Substitutions in a nanobody against a RelE/ParE family toxin

The target is a type II toxin-antitoxin system RelE/ParE family toxin from Cyanophyceae.

Target sequence: MIKSFRCKDTEKLYNRVFVKKFSGLERSALKRLRILDSADTLEALANLPSNRLERLKGDRMGQYSIRINDQFRICFLWDDSPYDVEIVDYH

Starting nanobody, numbered sequentially along its chain: QVQLVESGGGLVQAGGSLRLSCAASGSISSLIEVGWYRQAPGKQRELVAAILLESEPNYADSVKGRFTLSRDNAKNTVYLQMNSLKPEDTAVYYCNVIKNRSYWGQGTQVTVSS

All structures and binding effects described here are computed predictions, not experimental measurements.

1. What does Asn58→Val do in the binder's CDR2 loop? The predicted effect is strongly positive. Asparagine lies against the target's Arg55 and Met61; valine keeps these contacts and adds target Lys57. A small nonpolar side chain probably suits methionine and the hydrocarbon stems of arginine and lysine better than an amide does. This design becomes the incumbent, the best so far and the base for further substitutions.

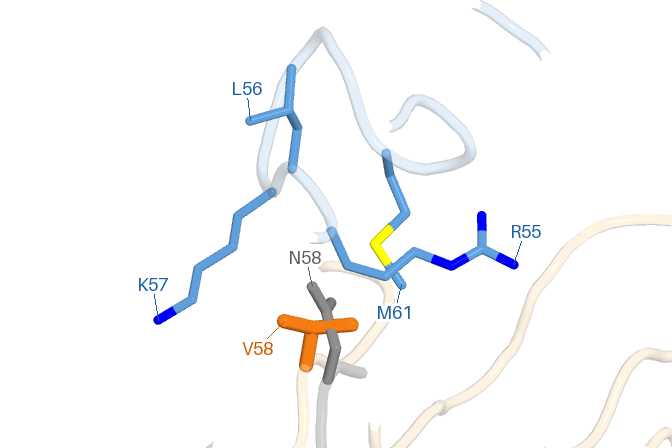
Asn58→Val beside target Arg55, Leu56, Lys57 and Met61, with the old side chain gray, the new one orange and target residues blue. These views use one predicted model apiece and draw its polar contacts as dashes; the text counts only contacts that most of the models share.

2. How does the binder fare with Glu33→Asp in CDR1 and Ile98→Val in CDR3? It ranks far lower. In the incumbent, Glu33 forms a salt bridge with target Arg55 and a hydrogen bond with target Tyr64, while Ile98 rests on target Leu42. Both replacements are shorter, which may loosen the fit, but the variant has no reliable pose to examine.

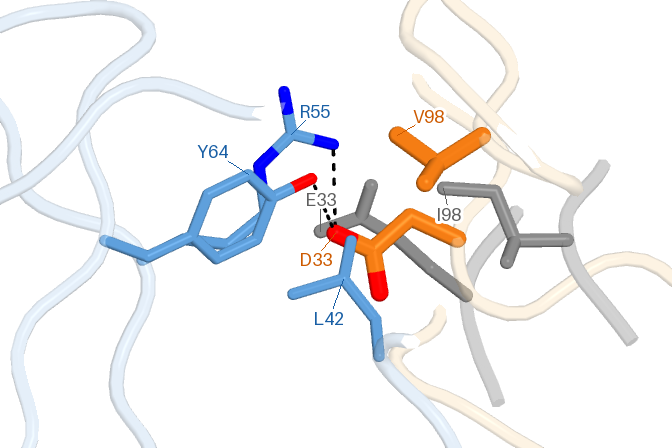
Glu33→Asp and Ile98→Val with target Leu42, Arg55 and Tyr64.

3. What follows from pairing Glu33→Thr with Leu53→Val in CDR2? The predicted effect is strongly negative, and the binder cannot be placed with confidence. Threonine lacks the charge for a salt bridge to target Arg55, and valine has less reach than the leucine that meets target Ala46. Either could contribute.

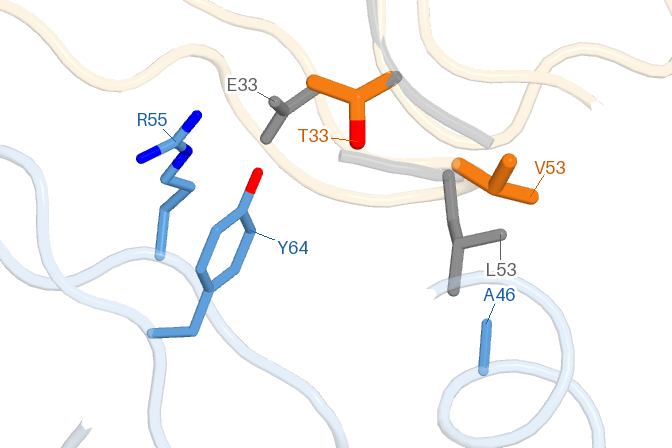
Glu33→Thr and Leu53→Val, laid onto the incumbent's pose, with target Ala46, Arg55 and Tyr64.

4. What about Leu53→Ala alone? This variant ranks lower. The binder's leucine touches Ala46 in a target helix, whereas alanine makes no consistent contact. A methyl group appears too short to span the gap, which suggests that this small hydrophobic contact is useful.

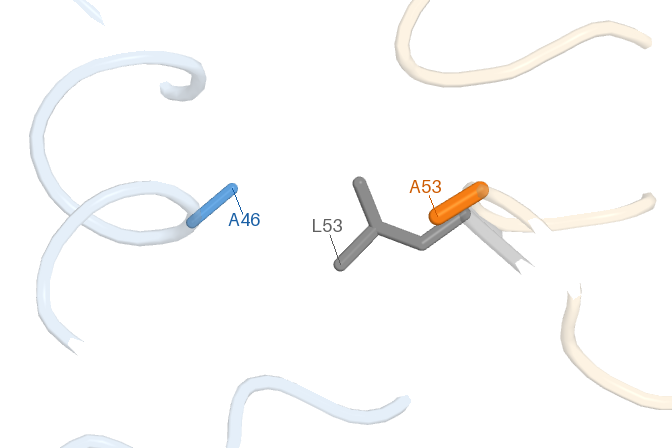
Leu53→Ala near target Ala46.

5. How does Glu33→Asp do alongside Arg101→Lys in CDR3? The pair ranks far lower. Aspartate retains the salt bridge to target Arg55 and the hydrogen bond to target Tyr64, but no longer packs against the arginine, which binder Ala50 now touches. Lys101 grazes target Asp80, where arginine had no stable contact. Charge alone may be insufficient at position 33, though the two substitutions cannot be separated.

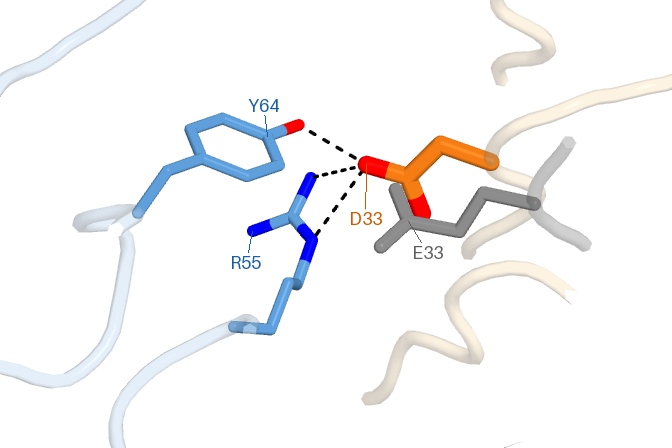
Glu33→Asp with target Arg55 and Tyr64.

6. What happens with Val58→Asn and Ile98→Val together? The predicted effect is negative. Restoring asparagine gives up the contact with target Lys57, while Val98 still reaches target Leu42. Elsewhere, binder Glu33 loses its packing against target Arg55, and binder Ala60 meets target Met61. The direction agrees with step 1, although the share due to Val98 is unknown.

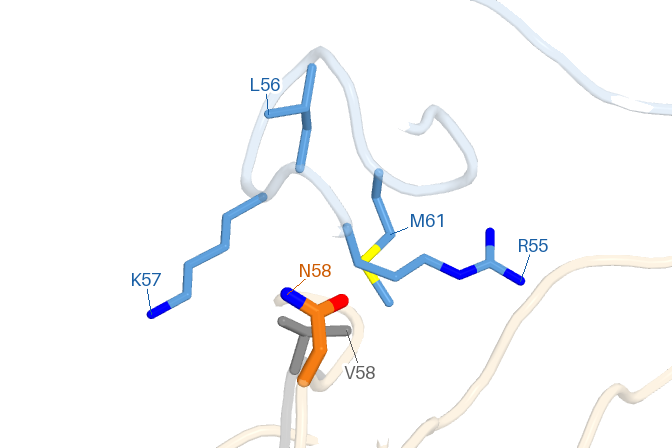
Val58→Asn with target Arg55, Leu56, Lys57 and Met61.

7. Where do Ile32→Gln in CDR1 and Lys99→Ile in CDR3 leave the design? It ranks far lower, with no dependable pose. The incumbent's Ile32 sits against target Glu43 and Ala46, and its Lys99 brushes that glutamate. Making the first polar and removing the second's positive charge could each weaken the fit to this helix.

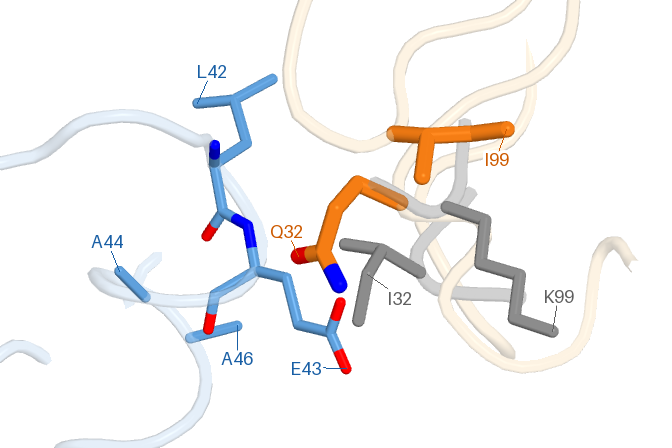
Ile32→Gln and Lys99→Ile with target Leu42, Glu43, Ala44 and Ala46.

8. What comes of Leu52→Met and Leu53→Phe, neighbors in CDR2? Their predicted effect is strongly negative. Binder Leu52 nestles against the target's Leu53, Glu54, Arg55 and Tyr64, and binder Leu53 meets target Ala46. Both replacements are hydrophobic, so shape may be the issue, but the pose is too uncertain to confirm this.

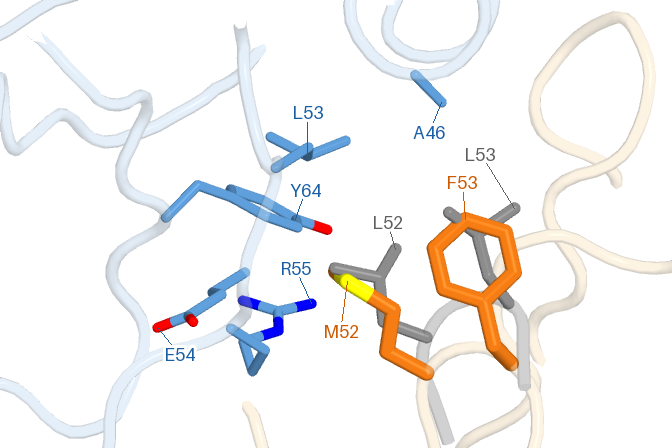
Leu52→Met and Leu53→Phe with target Ala46, Leu53, Glu54, Arg55 and Tyr64.

9. And Glu33→Asp combined with Lys99→Arg? The design ranks far lower. As in step 5, aspartate keeps its polar bonds but stops packing on target Arg55, which binder Ala50 now contacts. Binder Leu52 also loses target Tyr64, while Arg99 only skims target Glu43, as lysine did. Aspartate has now accompanied large drops with different partners, suggesting that glutamate's extra length matters, though no step isolates it.

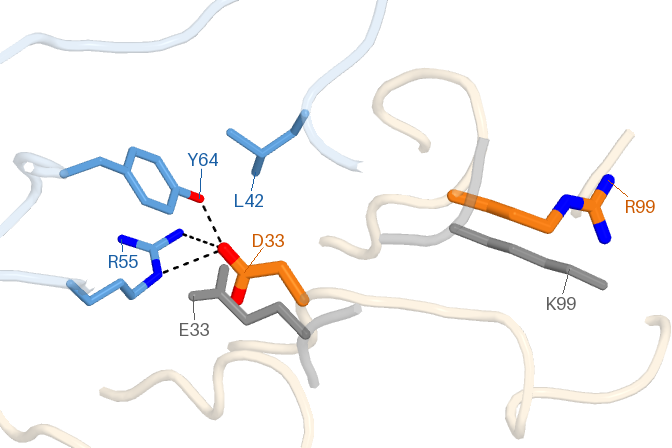
Glu33→Asp and Lys99→Arg with target Leu42, Arg55 and Tyr64.

10. What is the result of Val58→Tyr with Asn100→Gln in CDR3? The predicted effect is strongly negative, and no convincing pose emerges. Tyrosine may be too large for valine's place among target Arg55, Lys57 and Met61. Binder Asn100 only grazes target Thr41 and Glu43, but lengthening it could also play a part.

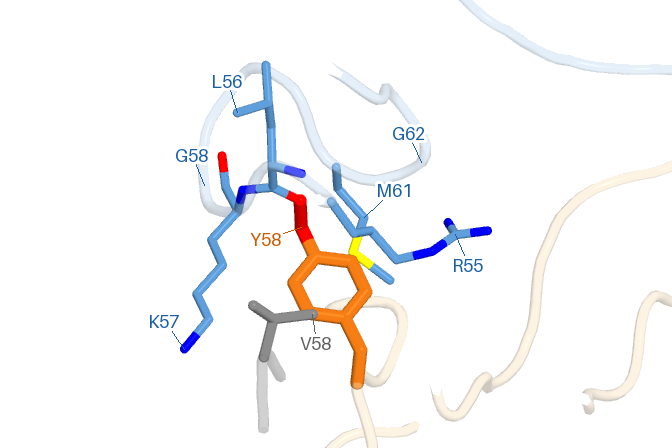
Val58→Tyr beside target Arg55 through Gly58, Met61 and Gly62.

11. What does reversing a charge with Glu33→Lys do? The variant ranks lower. It adopts a different pose, in which Lys33 touches target Ser38 and forms a salt bridge with target Asp40, replacing glutamate's bonds to target Arg55 and Tyr64. Repulsion from the arginine plausibly drives the move, so the new salt bridge belongs to another, less favored arrangement.

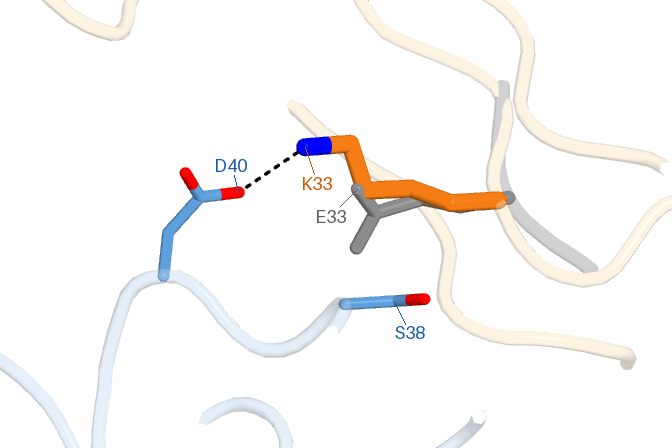
Glu33→Lys, with the old binder laid onto the new pose, near target Ser38 and Asp40.

12. How do Ile32→Tyr and Leu52→Ser compare with the incumbent? Together they rank far lower and leave the pose unresolved. A large ring replaces the isoleucine against target Glu43 and Ala46, and a small polar group replaces the leucine beside target Arg55 and Tyr64. Crowding at one site and lost packing at the other are both possible.

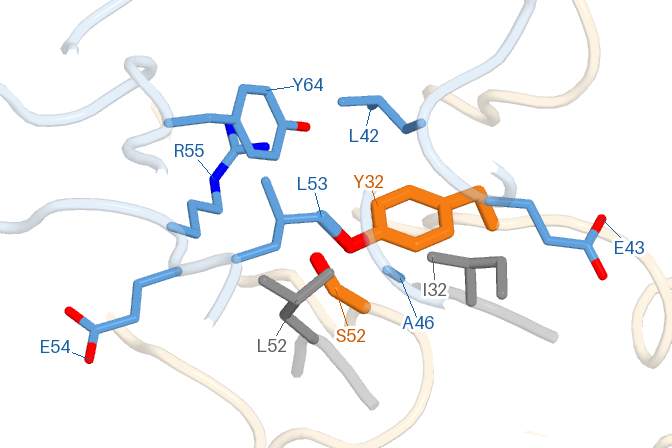
Ile32→Tyr and Leu52→Ser with target Leu42, Glu43, Ala46, Leu53, Glu54, Arg55 and Tyr64.

13. What if the size changes run the other way, with Ile32→Ala and Leu52→Phe? Again the predicted effect is strongly negative, without a trustworthy pose. Alanine may fall short of the target helix, and phenylalanine may fit poorly where leucine lies along target residues 53 to 55. Neither is tested alone.

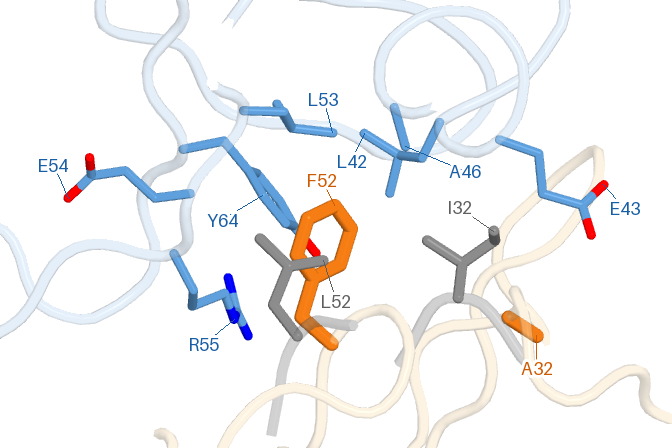
Ile32→Ala and Leu52→Phe with target Leu42, Glu43, Ala46, Leu53, Glu54, Arg55 and Tyr64.

14. How does the design respond to Leu52→Tyr and Tyr59→Asp, both in CDR2? It ranks far lower, and its placement is uncertain. Binder Tyr59 makes only glancing contact with target Met61, though it might support its own loop. Flexible, small and aromatic replacements for Leu52 have all accompanied large drops, hinting that leucine's shape matters, but each came with another substitution.

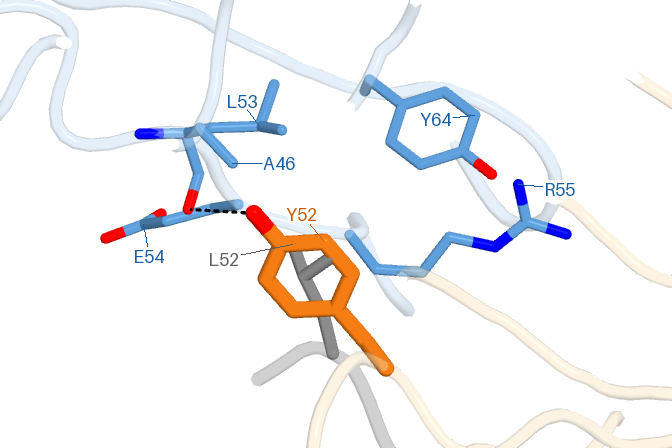
Leu52→Tyr with target Ala46, Leu53, Glu54, Arg55 and Tyr64.

15. What do Ser55→Arg in CDR2 and Ile98→Tyr bring? The predicted effect is positive. Binder Ser55 has no lasting contact, whereas the longer arginine hydrogen-bonds to the backbone of target Leu53. Tyr98 preserves isoleucine's packing on target Leu42 and adds a hydrogen bond to that residue's backbone. Either new bond could help, and both substitutions enter the new incumbent.

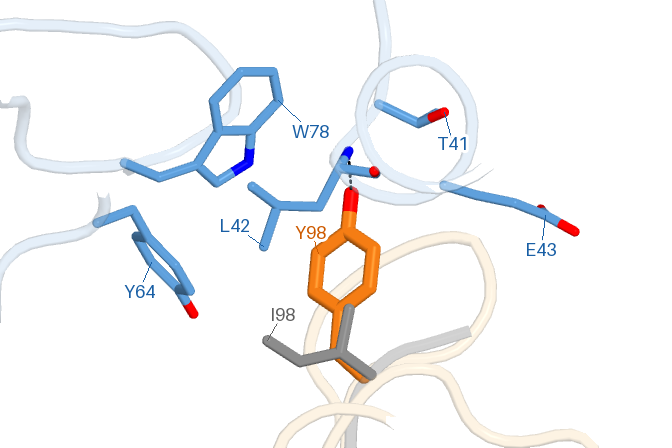
Ile98→Tyr with target Thr41, Leu42, Glu43, Tyr64 and Trp78.

16. What happens when this design takes Val58→Asn and Tyr98→Lys? It ranks lower. Here valine touches target Arg55 and Met61, and asparagine keeps only the arginine. Lys98 gives up tyrosine's contacts with target Leu42 and brings a positive charge close to target Arg55. Binder Glu33 also loses packing on that arginine, while binder Leu47 gains target Gly62. Lost packing and repulsion are both plausible causes.

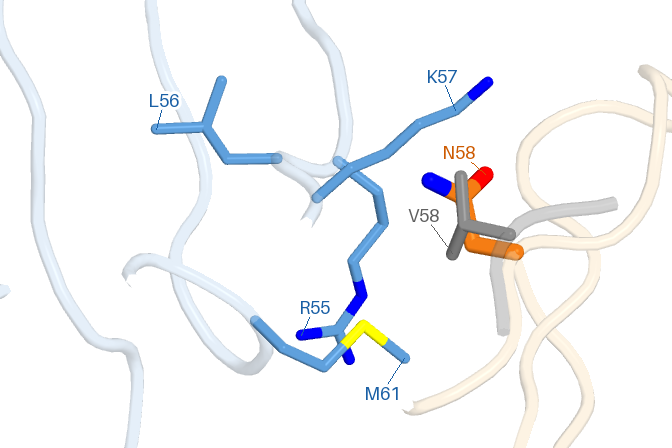
Val58→Asn with target Arg55, Leu56, Lys57 and Met61.

17. What is the effect of Leu31→Phe in CDR1 with Asn100→Ser? The variant ranks higher. Neither side chain at binder position 31 contacts the target consistently. Ser100 hydrogen-bonds through its backbone to target Glu43, which asparagine only brushed. Binder Ile32 also gains target Leu42, and binder Tyr98 gains target Glu43. The loops may settle closer to the helix, though neither substitution can be credited alone. Both are kept.

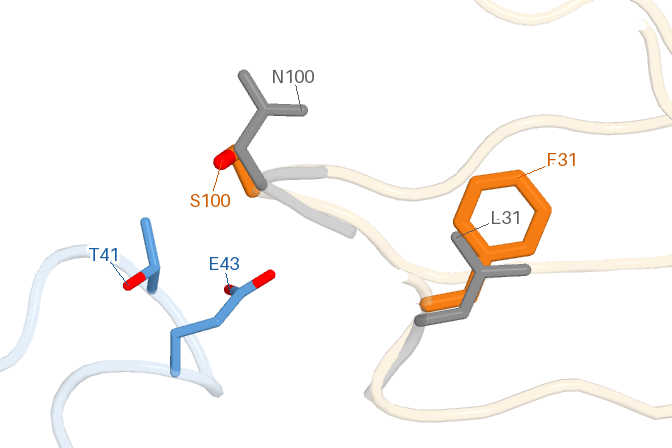
Asn100→Ser and Leu31→Phe with target Thr41 and Glu43.

The design from step 17 is the best overall. It carries Leu31→Phe, Ser55→Arg, Asn58→Val, Ile98→Tyr and Asn100→Ser, ranks far higher than the start, and has a confidently predicted interface.

Final sequence: QVQLVESGGGLVQAGGSLRLSCAASGSISSFIEVGWYRQAPGKQRELVAAILLEREPVYADSVKGRFTLSRDNAKNTVYLQMNSLKPEDTAVYYCNVYKSRSYWGQGTQVTVSS

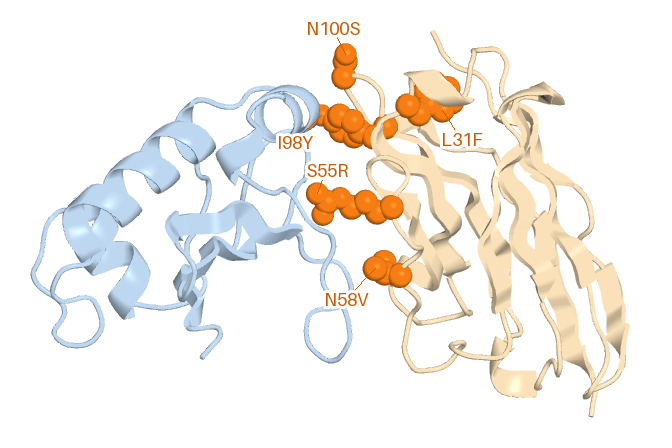
The final complex, with the target pale blue, the binder pale orange and side chains that differ from the start as orange spheres.

Around the target's Arg55, the predictions favor a full-length acid surrounded by nonpolar packing. Binder Glu33 pairs with that arginine and bonds to target Tyr64, and binder Leu52 lies against both. Binder Val58, the only gain shown by a lone substitution, covers target Arg55, Lys57 and Met61. The binder's framework contributes too, although these positions are never varied: Tyr37 hydrogen-bonds to the arginine, and Leu47 and Ala60 meet target Met61.

Along the target helix bearing Leu42, Glu43 and Ala46, the predictions favor aliphatic side chains with enough reach, namely binder Ile32 and Leu53. The preferred designs also add hydrogen bonds involving backbone atoms: binder Tyr98 to target Leu42, binder Ser100 to target Glu43, and binder Arg55 to target Leu53.

The predictions disfavor lysine at binder position 33, alanine at 53 and asparagine at 58. On the weaker evidence of paired substitutions, they also argue against shortening Glu33, replacing Ile32 or Leu52, and placing tyrosine at 58 or lysine at 98.